# Reshaping a nanobody against LptC

A phenylalanine lay on one of the target's strands, with a tyrosine and a valine nearby and charged side chains all around. The target was LptC from Saprospira, a periplasmic protein of the lipopolysaccharide export system, and the binder was a nanobody. Every structure and binding outcome here was computed, not measured.

Target sequence: MKYPLFLGLLLLFCACENSMQDVKRFEGMANSSVEEATEVEMLYSDSAVVRMRLQAPLMQEDRDEKEPKRIFPDGVEVEFYGRDKQISSQLTALYAEYSEKKRFIVLQDSVVIHNSQGEQLETEELFWDERKNEIYSDKFVKVTTPTEVMQGYGFRSDIEFKNWEIDSLSGIFESSSLLKNPEF

Starting nanobody: QVQLVESGGGLAKPGGSLRLSCVATGTSFVSINMGWYRQAPGKDRELVAEIALDGSTDYADSVKGRFTISRDDAKNAVYLQMSDLKSEDTAVYYCNIFALEYVGGRSHLSDYWGQGTRVTVSS

The predicted pose of the binder on its target:
């Protein structure tokens, strides 16, 4: 009784459908000039001081295009450092695309940016225009501060997440209010 | 897919004017930056003018004060008004549309180029 059941499980594993799908994906990827890199880490330094660190599990780049695009299909994590060598803000997203020539980034799916003042933005999609040093979204956004949660549509900020605005504010709520006013 | 239709090139005399037009057609896209580049024989392609979604502009030094870029988002069109044309403006002019496309449930950055339109300035 134990041996027949064990053999039946092994036969089910040996009939993997994933191998056929993997072959198709591999052929598609191998049939292009697209290059992949895994476990990507990029450091930007100014005067020997690290200012930015980007990490991604996977990066794809098309080498045949005159204006190549970098794709991060498995997400990104970005740390920005202040002049004091401490992290000033952090950004995460589950997907990103970057145009180097246009100096423009789109970040999508569970986009979060958090600054050193305890403020956090959450949205579905965020644009980063490097030329203007701006970030913005046209989607629903939630900004959490130490005292408030603000919600609305549309968002604009500098890249340091210091001066920001929600375009169409739809709600303001207290953040964890119970211990914030201990005085009478 | 986004398709570009360019028009307005041709022959001009020095001091003359031309107006280039480029219309982007397609579904499920937004034009972020729209612009014009040019390439003269034996030279690299160079930016002539670019206009961002917020209306801010960037011009090559060689065309400042002579060329004006504009956009019409209702038509997905970009225009280059070229005035006081000089012989050094002779080139093939390429429309460029930097777009956000919605494909497969996700937004993607895409860069589209026109086929080029020739501008010749000669006496």
């Amino acid at each position: 009784m134990k041996y027949p059941l064990f053999l039946g499980l092994l036969l089910l594993f040996c009939a993997c459908e994933n191998s056929m799908q993997d072959v198709k994906r591999f052929e598609g990827m191998a049939n292009s000039s697209v290059e992949e890199a895994t476990e990507v880490e990029m450091l930007y330094s100014d005067s020997a001081v690290v200012r930015m660190r980007l990490q991604a599990p996977l990066m794809q780049e098309d080498r045949d295009e005159k204006e190549p695009k970098r794709i991060f299909p498995d997400g990104v994590e970005v740390e920005f450092y202040g002049r004091d060598k401490q992290i000033s803000s952090q950004l995460t997203a589950l997907y990103a695309e970057y145009s180097e020539k246009k100096r423009f980034i789109v970040l999508q799916d569970s986009v979060v940016i958090h600054n050193s003042q305890g403020e956090q933005l959450e949205t579905e999609e965020l644009f980063w225009d490097e030329r203007k040093n701006e970030i913005y979204s046209d989607k629903f956004v939630k900004v959490t501060t130490p005292t408030e949660v603000m919600q609305g549509y549309g968002f604009r900020s500098d890249i340091e997440f210091k001066n920001w605005e929600i375009d169409s504010l739809s709600g303001i709520f207290e953040s964890s209010s119970l211990l914030k006013n201990p005085e009478f | 897919q986004v398709q570009l239709v360019e028009s307005g090139g041709g022959l001009a005399k020095p001091g003359g004017s031309l107006r280039l037009s480029c219309v982007a057609t397609g579904t499920s896209f937004v034009s972020i930056n729209m612009g014009w580049y040019r390439q003269a024989p034996g030279k690299d392609r160079e930016l002539v003018a670019e206009i961002a979604l917020d209306g801010s502009t960037d011009y090559a030094d060689s065309v400042k004060g002579r060329f004006t870029i504009s956009r019409d988002d209702a038509k997905n069109a970009v225009y280059l008004q070229m005035s006081d044309l000089k012989s050094e403006d002779t080139a093939v002019y390429y429309c460029n549309i930097f777009a956000l496309e919605y494909v497969g449930g996700r937004s993607h950055l895409s860069d589209y180029w026109g086929q080029g339109t020739r501008v010749t300035v000669s006496s």

Numbering is sequential along each chain and follows no antibody scheme.

## Trial 1: S107T

Binder S107, in CDR3, hydrogen-bonded to target E125 and, through its backbone, to target Q108. Replacing it with threonine helped predicted binding, and the variant became the current lead.

T107 kept both partners and also packed against target V106, probably the benefit of its extra methyl group. Elsewhere, binder S56 and W113 lost their contacts.

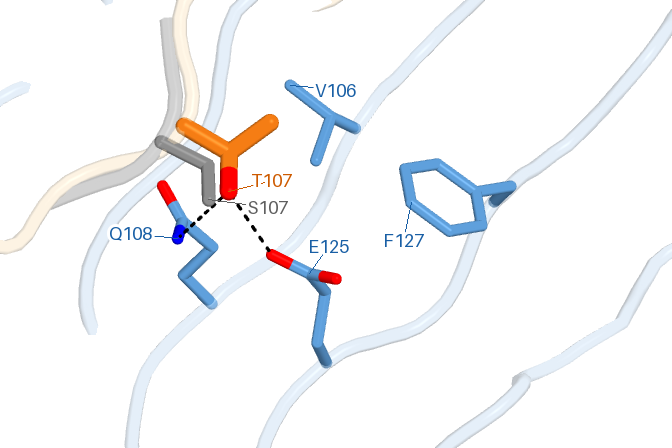
S107T beside target V106, Q108 and E125, with the old side chain gray, the new one orange and target residues blue. In every panel, a dashed line is a polar contact in that particular model; the discussion ignores those that don't recur across predictions.

## Trial 2: R106N

Binder R106 lay against target Y95 and formed a salt bridge with target D109. Introducing R106N sharply lowered predicted binding.

No reliable pose emerged. Asparagine, short and neutral, presumably could supply neither arginine's reach nor its charge.

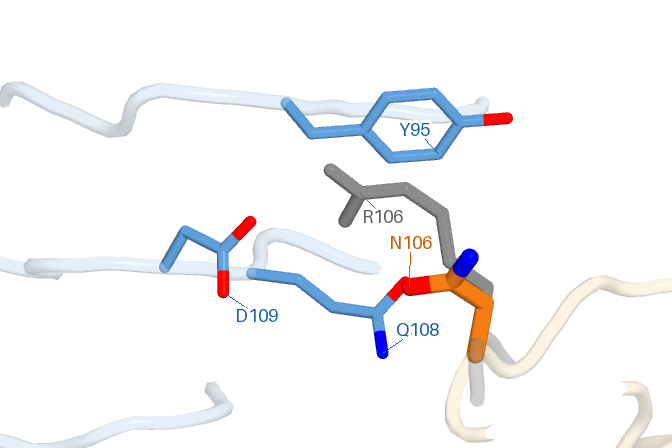
R106N overlaid on the lead's pose, near target Y95, Q108 and D109.

## Trial 3: E50A/H108N/L109E

Binder E50, in CDR2, paired with target R131, and binder H108 hydrogen-bonded to and packed against target E97. Binder L109 rested on target E97, Y98, F104 and V106, its backbone bonding to K69 and E97. The E50A/H108N/L109E form was predicted to grip far less tightly.

Its placement was uncertain. Losing a salt bridge or pushing a charge into a hydrophobic patch could each be costly, but the replacements could not be judged separately.

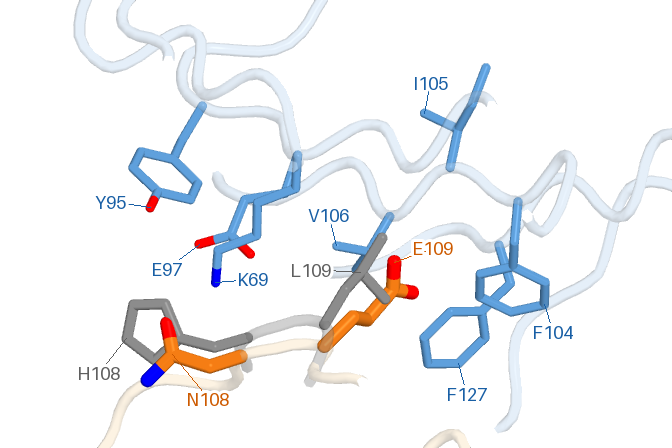
L109E and H108N overlaid on the lead's pose, near target K69, E97, F104 and V106.

## Trial 4: H108V

This trial changed only binder H108, the partner of target E97. The H108V variant was predicted to bind much more weakly than the current lead.

The nanobody settled elsewhere, with V108 just grazing target E41 and L43. Valine's side chain cannot hydrogen-bond, suggesting that histidine's bond had helped fix the loop.

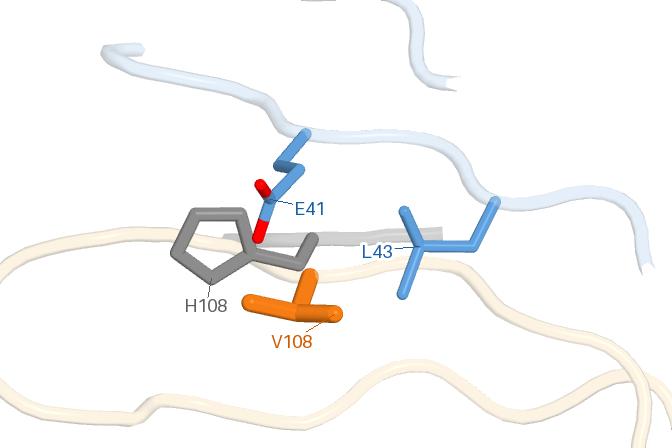
H108V near target E41 and L43, with the lead overlaid on the variant's pose.

## Trial 5: L109D

Binder L109 nestled among target E97, Y98, F104 and V106. Owing to L109D, the modelled complex weakened greatly.

The variant had no dependable pose. Aspartate likely gave up hydrophobic packing while bringing a negative charge close to target E97.

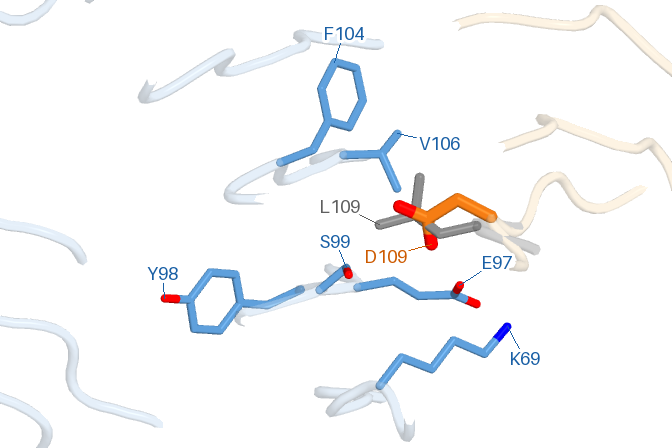
L109D overlaid on the lead's pose, near target E97, Y98, F104 and V106.

## Trial 6: D54G/T107L/L109F

Binder D54 formed a salt bridge with target K132, binder T107 touched target V106, Q108 and E125, and binder L109 filled the patch by target F104. Together, the replacements badly hurt predicted binding.

No convincing arrangement was found. The bulkier side chains may have crowded the strands, although the missing aspartate could equally have been responsible.

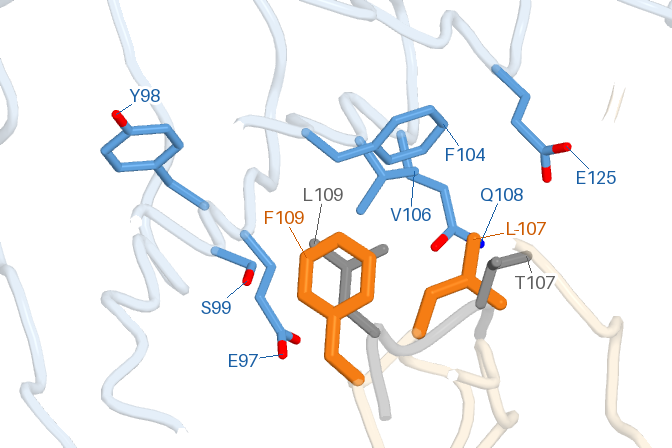
L109F and T107L near target E97, F104, V106, Q108 and E125.

## Trial 7: V30I

Binder V30, in CDR1, had no consistent contact with the target. Introducing V30I left predicted binding about the same, and the replacement was not kept.

Isoleucine made no lasting contact either, which probably explains the tolerance. Binder W113 regained its packing on target E67, to no evident benefit.

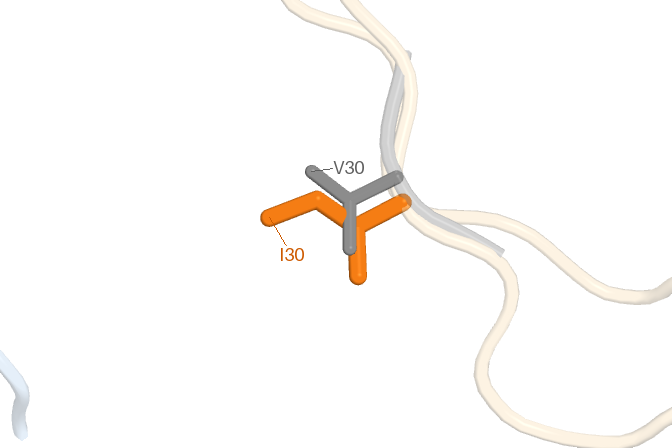
V30I, with no target residue close enough to draw.

## Trial 8: L53R

Binder L53, in CDR2, did not steadily touch the target. The L53R form was predicted to grip more tightly and became the current lead, retaining T107.

R53 formed a salt bridge with target D138. Its long, positive side chain apparently recruited a loop residue that leucine had left unused.

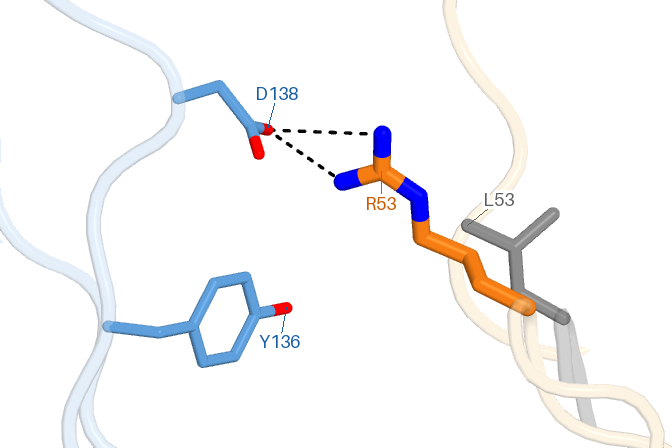
L53R beside target Y136 and D138.

## Trial 9: E50V/F98R/D111G

Binder E50 paired with target K102 and R131, binder F98 packed on target S99, K102 and F104, and binder D111 sat near the like-charged target E67. In the prediction, this variant bound less strongly than the current lead.

The nanobody docked differently. R98 paired with target E119 and lay against W164, while binder V50 and G111 scarcely reached the target. These contacts apparently could not make up for leaving the original site.

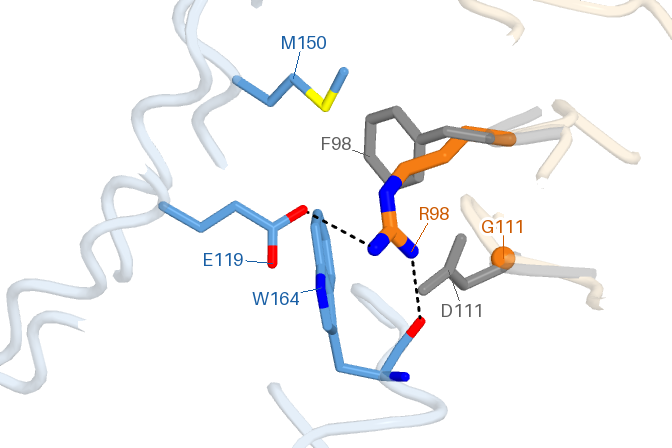
F98R and D111G near target E119, M150 and W164, with the lead overlaid on the variant's pose.

## Trial 10: N33D/L100V/T107A

Binder N33 brushed target R131, binder L100 packed on target F127, and binder T107 hydrogen-bonded to target Q108 and E125. With N33D/L100V/T107A, the modelled complex strengthened, and all three were carried into the current lead.

D33 formed a salt bridge with target R131, and V100 still met target F127. A107 packed on target V106 and kept the backbone bond to Q108. Binder Y102 took over the hydrogen bond to target E125, and binder G105 bonded to target Q108, while binder R106 lost its bridge to target D109. Both the new charge pair and the resettled loop may have contributed.

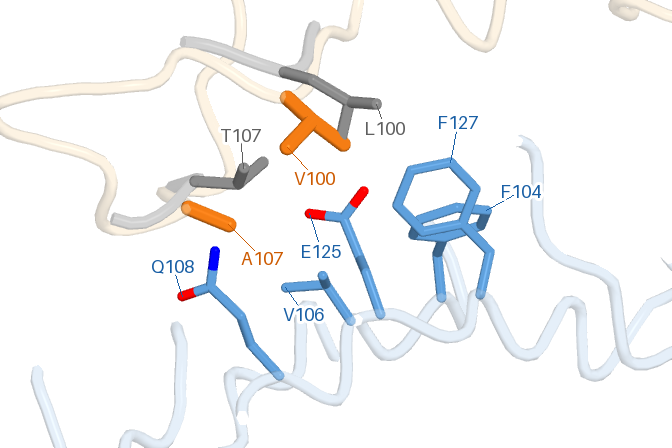
T107A and L100V near target V106, Q108, E125 and F127.

## Trial 11: S56W/R106L/D111R

Binder S56 hydrogen-bonded to target K132, and binder R106 touched target Y95 and Q108. Binder D111 now paired with target K101, its backbone bonding to target E67. This combination severely hurt predicted binding.

The pose could not be established. All three replacements removed polar partners, and R111 would have faced a lysine, so several causes were plausible.

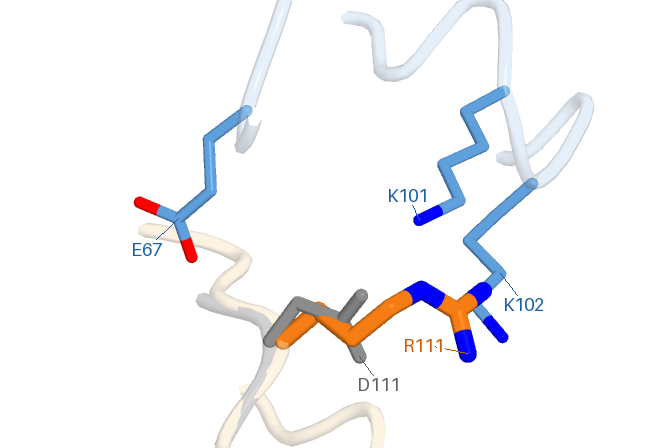
D111R overlaid on the lead's pose, near target E67, K101 and K102.

## Trial 12: H108R

Binder H108 hydrogen-bonded to target E97. Introducing H108R lowered predicted binding substantially.

The nanobody moved, leaving R108 against target E165. Arginine might seem a natural partner for E97, but with valine also disfavored, the position probably needed histidine's compact shape as well as its hydrogen bonding.

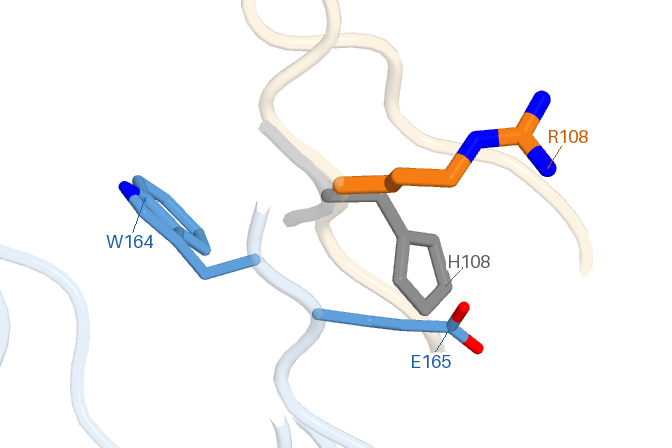
H108R near target W164 and E165, with the lead overlaid on the variant's pose.

## Trial 13: L109R

Binder L109 packed against target E97, Y98, S99, F104 and V106. The L109R form had a far looser predicted grip.

In a different pose, R109 paired with target E119 and contacted Q117, K162 and W164. Since aspartate had also fared poorly, the original patch seemed to disfavor either charge.

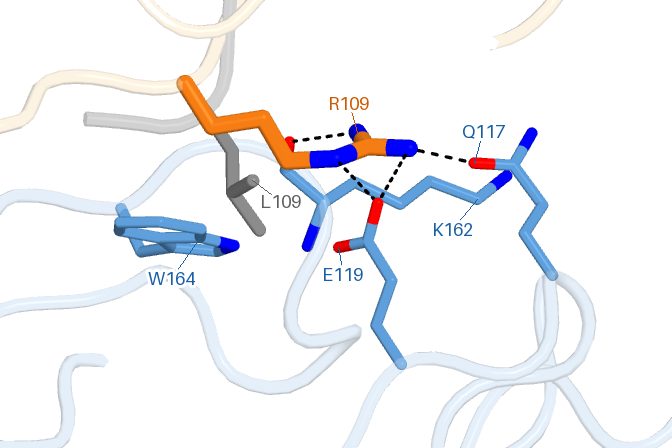
L109R near target Q117, E119, K162 and W164, with the lead overlaid on the variant's pose.

## Trial 14: I32G/S56G/D111Y

Binder I32 packed on target F104, binder S56 bonded to target K132, and binder D111 engaged target E67 and K101. The variant was expected to bind much less strongly than the current lead.

The pose shifted, neither glycine held a contact, and Y111 lay against target L5. Binder R53 also lost target D138, and the bond from binder R106 to target Q108 disappeared. Removing several supports at once probably loosened the whole interface.

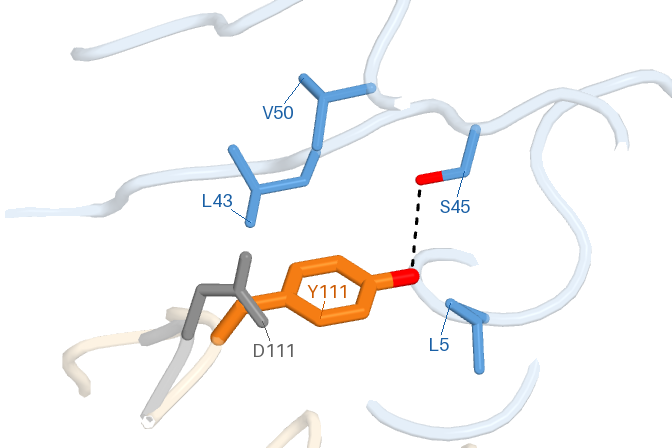
D111Y near target L5, L43, S45 and V50, with the lead overlaid on the variant's pose.

## Trial 15: D111K

Here only binder D111, the partner of target K101 and E67, was replaced. Owing to D111K, the modelled complex became much weaker.

The nanobody relocated, and K111 paired with target D46 and E130. Reversing the charge had likely turned attraction to target K101 into repulsion.

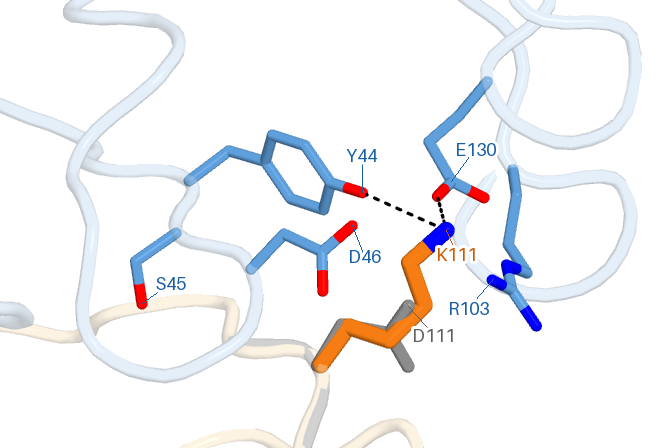
D111K near target Y44, D46, R103 and E130, with the lead overlaid on the variant's pose.

## Trial 16: N96Q

Binder N96, at the base of CDR3, only skimmed target K102. N96Q made little difference to predicted binding and was not adopted.

The longer amide remained just as marginal, which may explain the tie. Binder R53 gained packing on target Y136 without a clear advantage.

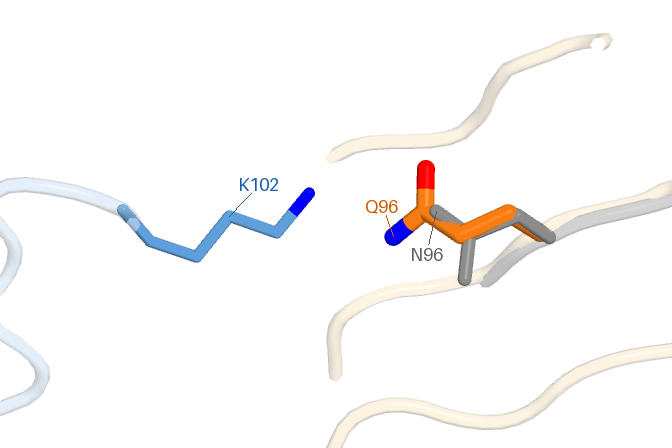
N96Q beside target K102.

## Trial 17: G105L

Binder G105 hydrogen-bonded through its backbone to target Q108. Introducing G105L lowered predicted binding.

L105 kept that bond, so the contacts did not explain the loss. The loop may have needed glycine's backbone freedom.

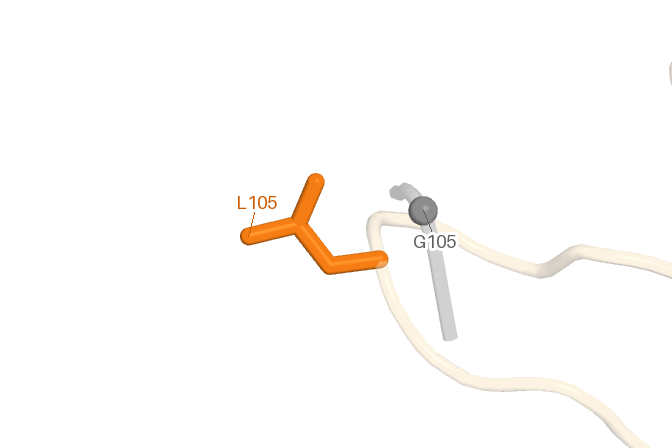
G105L, with no target residue close enough to draw.

## Trial 18: D33E

Binder D33 formed a salt bridge with target R131. The D33E form was predicted to grip about as tightly, so the current lead stood.

E33 reached target K102 as well as R131. The negative charge seemed to matter more than side-chain length.

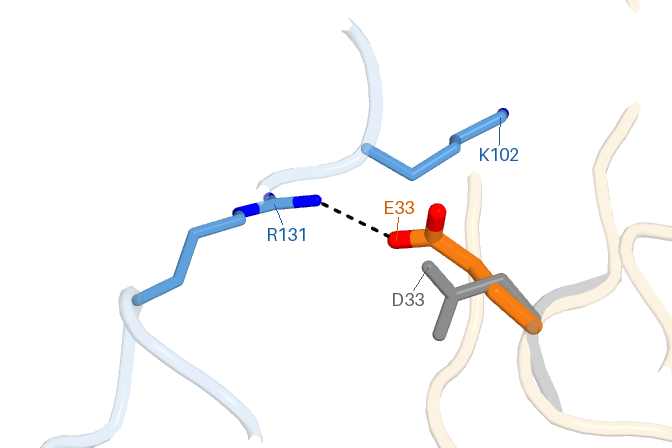
D33E beside target K102 and R131.

## The final design

The best design came from trial 10 and differed from the start by N33D/L53R/L100V/S107A. It had a confidently modelled interface and far better predicted binding than the starting nanobody.

Final sequence: QVQLVESGGGLAKPGGSLRLSCVATGTSFVSIDMGWYRQAPGKDRELVAEIARDGSTDYADSVKGRFTISRDDAKNAVYLQMSDLKSEDTAVYYCNIFAVEYVGGRAHLSDYWGQGTRVTVSS

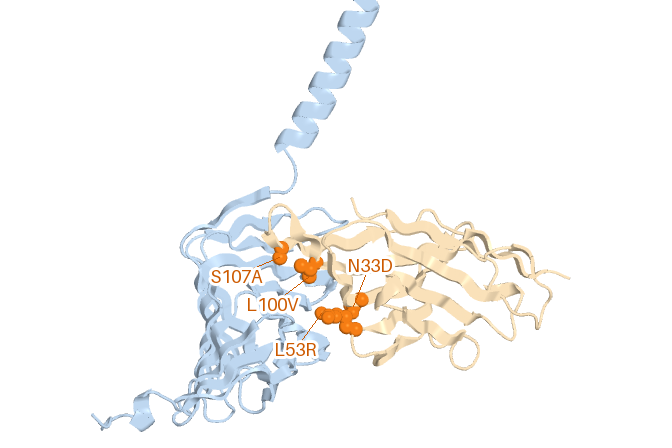
The final complex, with the target pale blue, the binder pale orange and side chains that differ from the start as orange spheres.

## What this target wants from a binder

The predictions favored a CDR3 fitted closely to the target's strands. Its key binder residues were leucine at 109 against target F104 and V106, histidine at 108 for target E97, arginine at 106 over target Y95, and aspartate at 111 for target K101. Glycine suited binder position 105, and a small side chain suited 107. Binder I32, F98 and V100 added hydrophobic packing around target F104 and F127, though none was tested alone.

Around that core, the predictions favored complementary charges: arginine at binder position 53 for target D138, and either acidic residue at 33 for target R131. Binder E50 and D54 also faced basic partners, target R131 and K132, but were replaced only in combinations.

The changes to avoid, by these predictions, were a charge at binder position 109, a positive residue at 111, the loss of H108 or R106, and bulk at 105. New salt bridges at another site never compensated for leaving this one.